Designing a minibinder against ZapA

The binder covers an exposed strand and an adjoining, largely hydrophobic helical surface of the cell division protein ZapA from Thermosipho. It is 92 residues long, pairs a strand with the target's, and lays two helices across the rest of the site.

Target sequence: MVKKKLEFNGKRFIVESDVEHEVLDYIEKRLYELNKKYETLSSLDERFLAILCELVEREFDYLREISKLSEKIKNLEAPNENRSV

Starting binder: DDDDDDVDDDDIVIRFKFPLKGLKGKGGGKLLKPFAKILFIIKFILEIMMAALDNDDDDDDDADELRELFKKRLQILDEILGLLAEILKKLN

All structures and binding effects here come from computation rather than measurement. Each variant is built on the working design, the best so far, and compared with it. Residues are the binder's unless marked as the target's.

1. Is D10G+I14V at least as good as the starting design? Result: Yes, it is predicted to match it. Val14 keeps the backbone hydrogen bonds that pair the strands, while its packing shifts from target Phe13 to Val15. Position 10 only grazes the target either way. Neither substitution is kept.

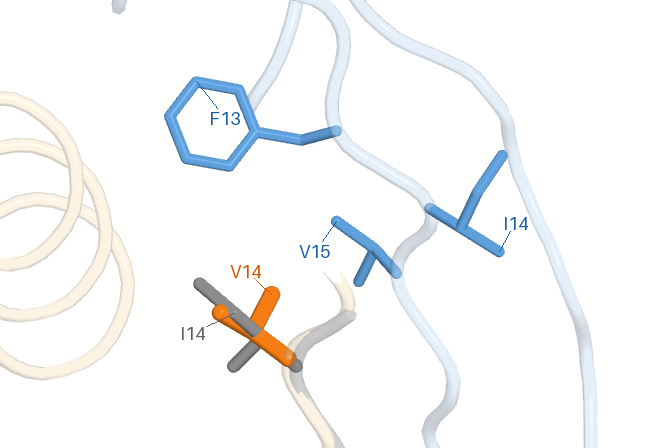
I14V, with the old side chain gray, the new one orange, and target Phe13, Ile14 and Val15 blue. Here and below, any dashes link polar atoms that lie close in one sampled model; the text follows the consensus of the predictions, so the two can differ.

2. How does I14V+K17T fare against the working design? Result: About equally, by prediction. Val14 again preserves the strand pairing, and loop position 17 trades target Met1 for Asp18. The working design stays.

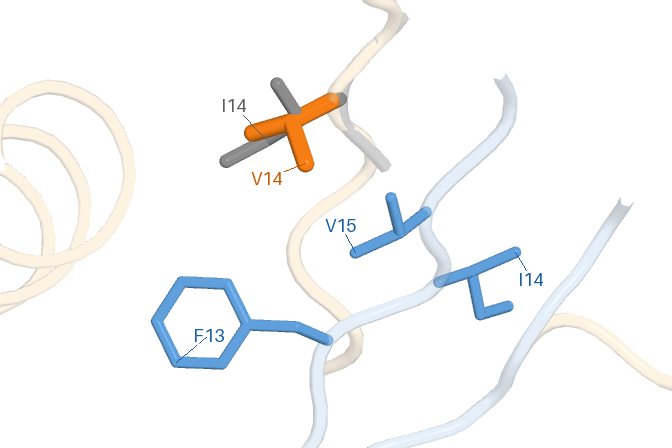
I14V beside target Phe13, Ile14 and Val15.

3. Does L46A+L66M make a better binder? Result: No, a far worse one is predicted. Leu46 rests against target Leu55, and Leu66 against target Asp45 and Leu49. The variant cannot be placed reliably, so its contacts are unknown. Alanine may leave a hydrophobic gap, but either substitution could be responsible. Both are dropped.

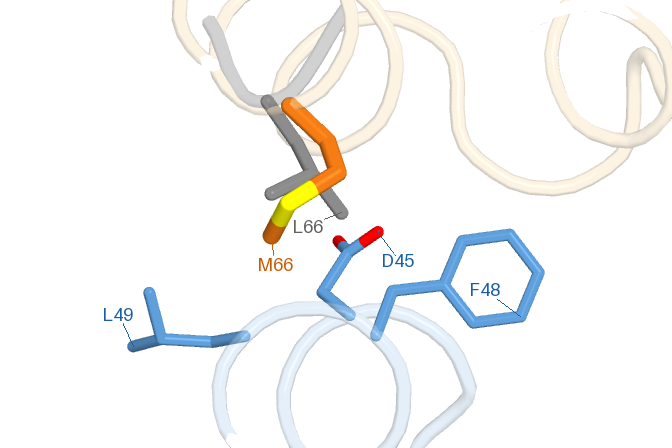
L66M near target Asp45, Phe48 and Leu49.

4. Is F18N+I38L+L83W positive, negative or null for predicted affinity? Result: Positive, most likely. Asn18 retains the contacts with target Asp18 and Val19, Leu38 still meets target Tyr62, and Trp83 finds no lasting partner on the target. Some packing is lost elsewhere, so the contacts do not explain the gain. This becomes the working design.

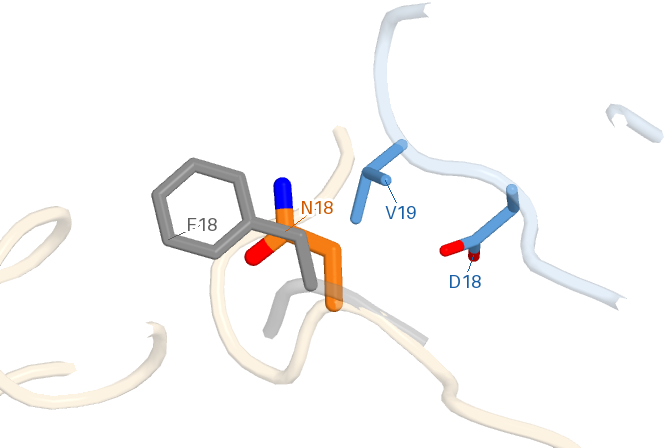
F18N beside target Asp18 and Val19.

5. Would V7K+D60E+A63E bind more strongly or more weakly? Result: Neither; predicted binding is comparable. Position 60 loses its proximity to the negative target Asp45, but Glu63 brings a new negative charge close, perhaps exchanging one repulsion for another. Position 7 loses only a glancing contact. Nothing is carried forward.

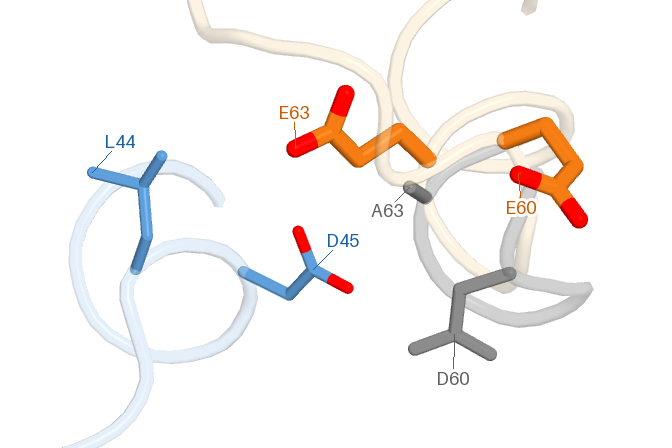
D60E+A63E near target Leu44 and Asp45.

6. Does D3S+F44I+A52H clear the bar set by the working design? Result: Yes, and it is predicted to surpass it. Where Ala52 meets only target Phe8 and Phe48, His52 also reaches target Lys11, Phe13 and Leu44 and hydrogen-bonds to target Asn9. A polar ring plausibly suits this aromatic pocket with its polar rim, though its effect is not isolated. Ile44 keeps target Ile27 but loses Val19, and Ser3 has no stable contact. All three are kept.

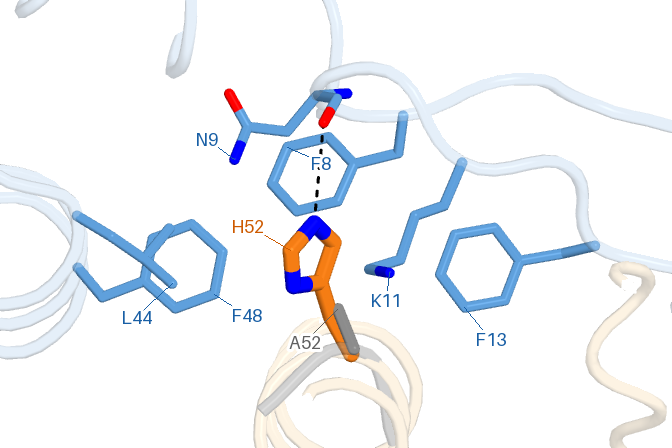
A52H among target Phe8, Asn9, Lys11, Phe13, Leu44 and Phe48.

7. How does I14V+H52K+F70W compare? Result: It is predicted to fare worse. Lys52 still bonds to the backbone of target Asn9 but gives up target Phe8, Phe13 and Leu44, suggesting that a flexible chain fills the pocket less well than a ring. Trp70 keeps target Phe48 and Leu52, and Val14 behaves as before. The variant is set aside.

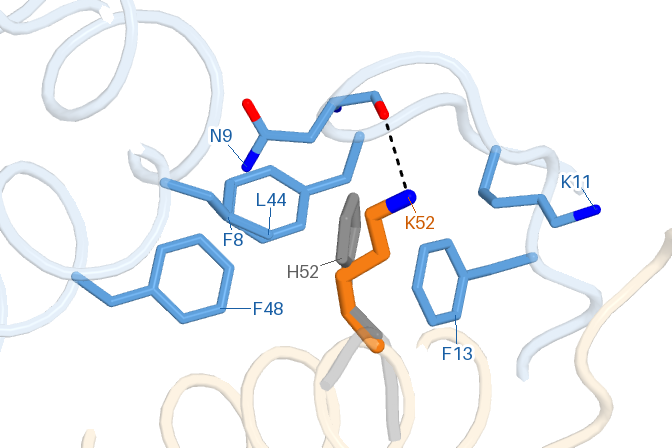
H52K among target Phe8, Asn9, Lys11, Phe13, Leu44 and Phe48.

8. Does I14T+L39A+D60S improve the binder? Result: No, it is predicted to worsen it. Thr14 keeps the strand pairing but leaves target Phe13, and Ala39 no longer reaches target Glu59 or Tyr62. Lost packing probably outweighs any relief from removing Asp60's charge near target Asp45. None is kept.

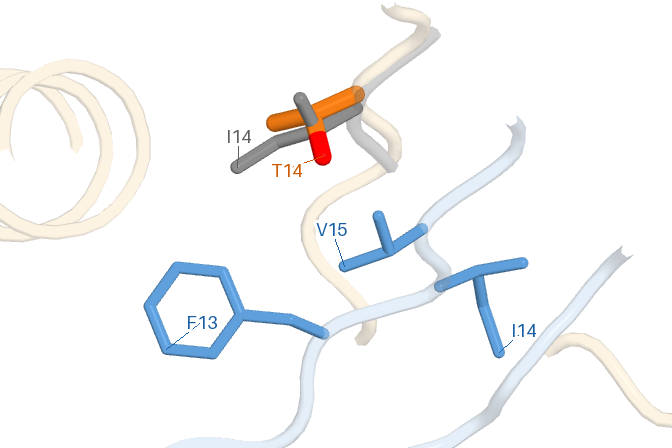
I14T beside target Phe13, Ile14 and Val15.

9. How does F16Y+I44V+N55K rate for predicted affinity? Result: Negative, most likely. Lys55 loses asparagine's hydrogen bond to target Lys11 and hardly meets it, perhaps because both are positive. Tyr16 loses target Val19, while Val44 still touches target Ile27. His52 also loses its bond to the backbone of target Asn9. The working design stands.

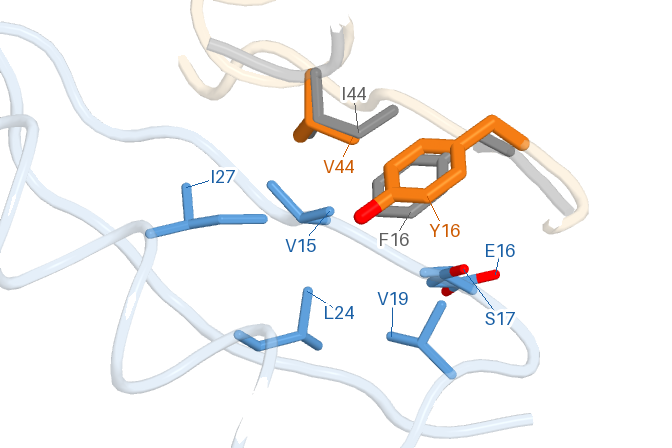
F16Y+I44V with target Val15, Ser17, Val19 and Ile27.

10. Would I14W+F16H+F35Y give a stronger or weaker binder? Result: Weaker, by prediction. Trp14 shifts from target Phe13 to Val15, His16 loses the packing against target Val15, Ser17 and Val19, and Tyr35 keeps its neighbours. His52 again loses its bond to the backbone of target Asn9. Tryptophan may be too bulky here, but no single cause is established. The variant is dropped.

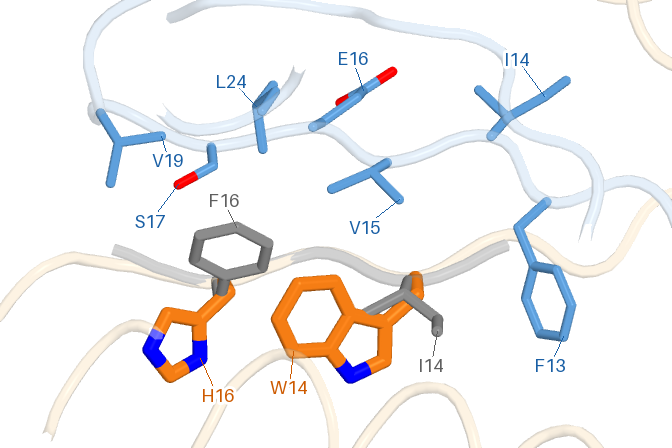
I14W+F16H with target Phe13, Val15, Ser17 and Val19.

11. Is V13A+L32Q+L66F at least as good as the working design? Result: No, it is predicted to fall far short. Gln32 gains a hydrogen bond to target Ser70 but loses target Ile73, and its amide probably suits this hydrophobic patch poorly. Phe66 keeps leucine's partners, though its bulk could carry a cost. Position 13 stays peripheral. None is retained.

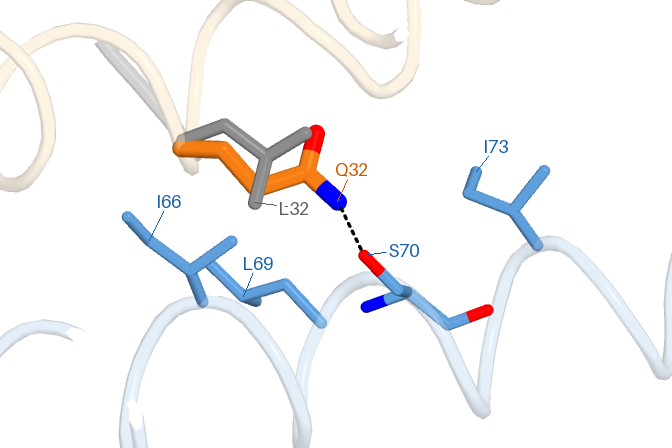
L32Q among target Ile66, Leu69, Ser70 and Ile73.

12. How does L39N+I48P+M49Y fare? Result: Far worse, by prediction. No dependable bound arrangement emerges. In the working design, Leu39 meets target Glu59 and Tyr62, Ile48 meets target Phe13 and Leu31, and Met49 sits among target Phe8, Phe48 and Ile51. Proline may disrupt the helix, tyrosine may crowd its site, and asparagine removes hydrophobic surface. All are dropped.

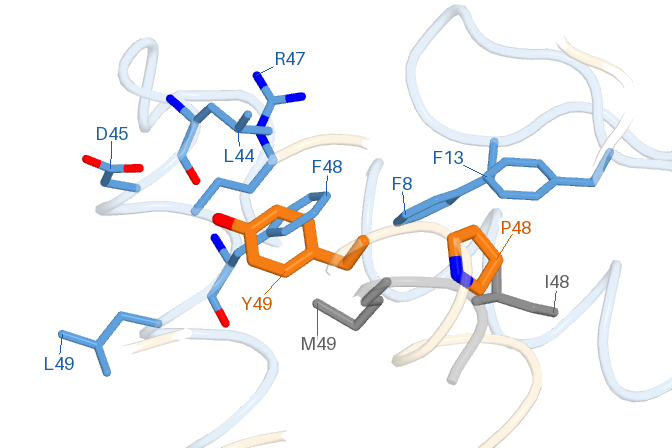
I48P+M49Y laid onto the earlier design's pose, near target Phe8, Phe13 and Phe48.

13. Does D1N+I14V make a better binder? Result: No, it is predicted to be about the same. Val14 loses target Phe13 but preserves the backbone pairing, and position 1 makes no lasting contact. The working design is unchanged.

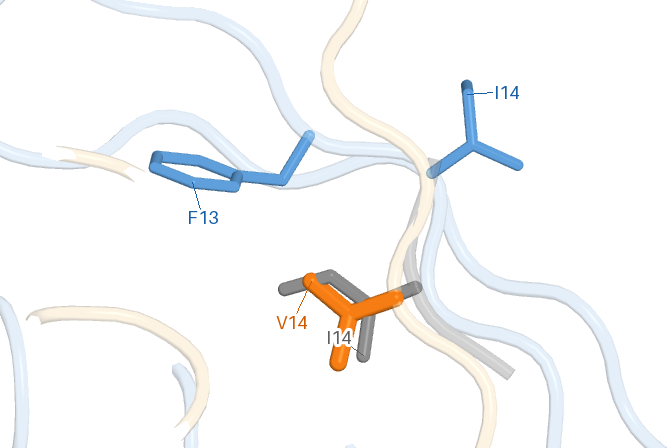
I14V beside target Phe13 and Ile14.

14. Is D11I+V13M positive, negative or null for predicted affinity? Result: Null, most likely. Ile11 gives up a salt bridge to target Arg12, while Met13 settles against target Ile14. These changes may cancel, or both may matter little. Neither is kept.

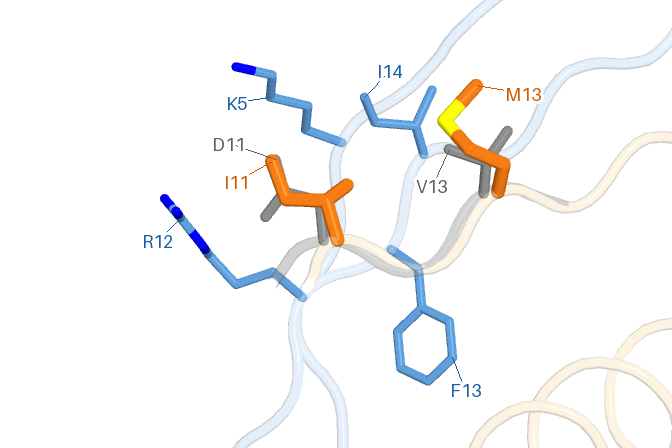
D11I+V13M with target Lys5, Arg12, Phe13 and Ile14.

15. Would R15T+F16V+L88I bind more strongly or more weakly? Result: Neither; comparable binding is expected. Thr15 replaces a salt bridge to target Glu16 with a hydrogen bond. Val16 loses the ring's packing but keeps its backbone bonds, suggesting that the ring is dispensable. Position 88 has no stable target contact. The working design stays.

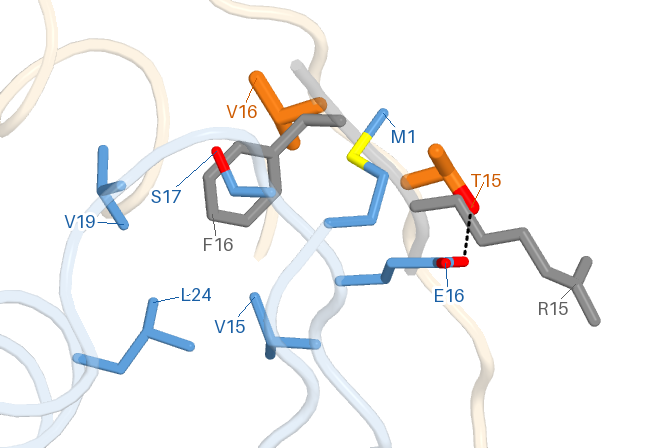
R15T+F16V with target Val15, Glu16, Ser17 and Val19.

16. Does F35Y+R73E clear the bar set by the working design? Result: Yes, and it is predicted to surpass it. Tyr35 keeps target Tyr62, Glu65, Ile66 and Leu69. Glu73 still lies against target Leu52 and Val56, but replaces a salt bridge to target Glu59 with a nearby like charge. The contacts do not account for the improvement. Both substitutions are kept.

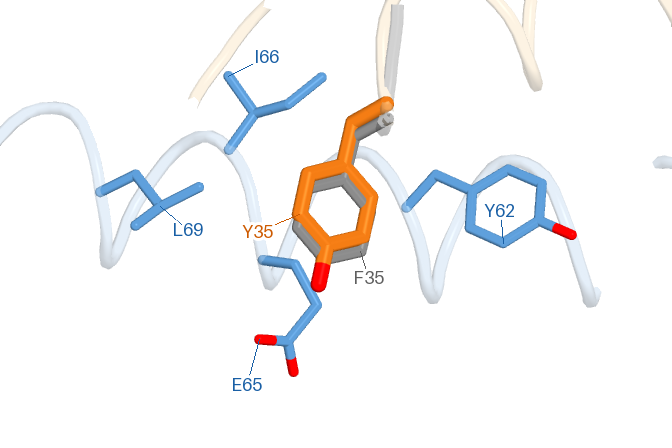
F35Y among target Tyr62, Glu65, Ile66 and Leu69.

The best design is variant 16, which carries D3S+F18N+F35Y+I38L+F44I+A52H+R73E+L83W. It is predicted to be far better than the start, with a confidently modelled interface in which Trp83 now touches target Ile66.

Final binder: DDSDDDVDDDDIVIRFKNPLKGLKGKGGGKLLKPYAKLLFIIKIILEIMMAHLDNDDDDDDDADELRELFKKELQILDEILGWLAEILKKLN

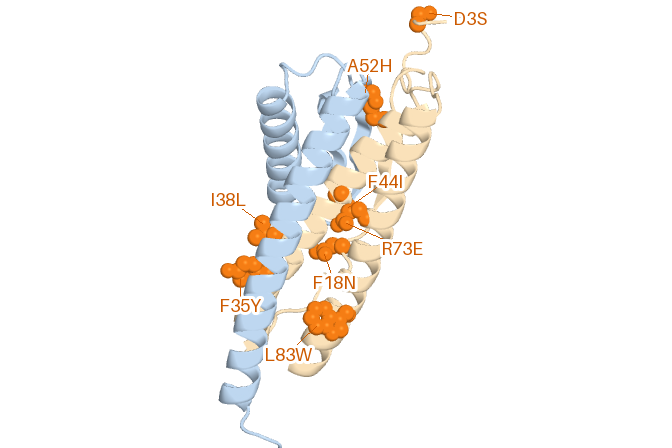
The final complex, with the target pale blue, the binder pale orange, and side chains that differ from the start as orange spheres.

The predictions favor a binder strand whose positions 12, 14 and 16 pair by backbone hydrogen bonds with target Arg12 through Glu16. Its side chains have some freedom: valine is tolerated at 14 or 16, and the salt bridge at 11 or 15 can be traded away. Threonine or tryptophan at 14, and tyrosine or histidine at 16, appear only in variants predicted to be weaker.

Along the helices, the predictions favor an unbroken hydrophobic face, with leucine at 32, 39, 46 and 66, isoleucine at 48, methionine at 49 and an aromatic ring at 35. They also favor histidine at 52, in the target's aromatic pocket, and asparagine at 55, beside target Lys11. Position 73 need not be positive. They argue against shrinking those leucines or making them polar, enlarging 49 or 66, placing proline at 48, and using lysine at 52 or 55. Because the substitutions come in groups, each of these preferences remains an inference.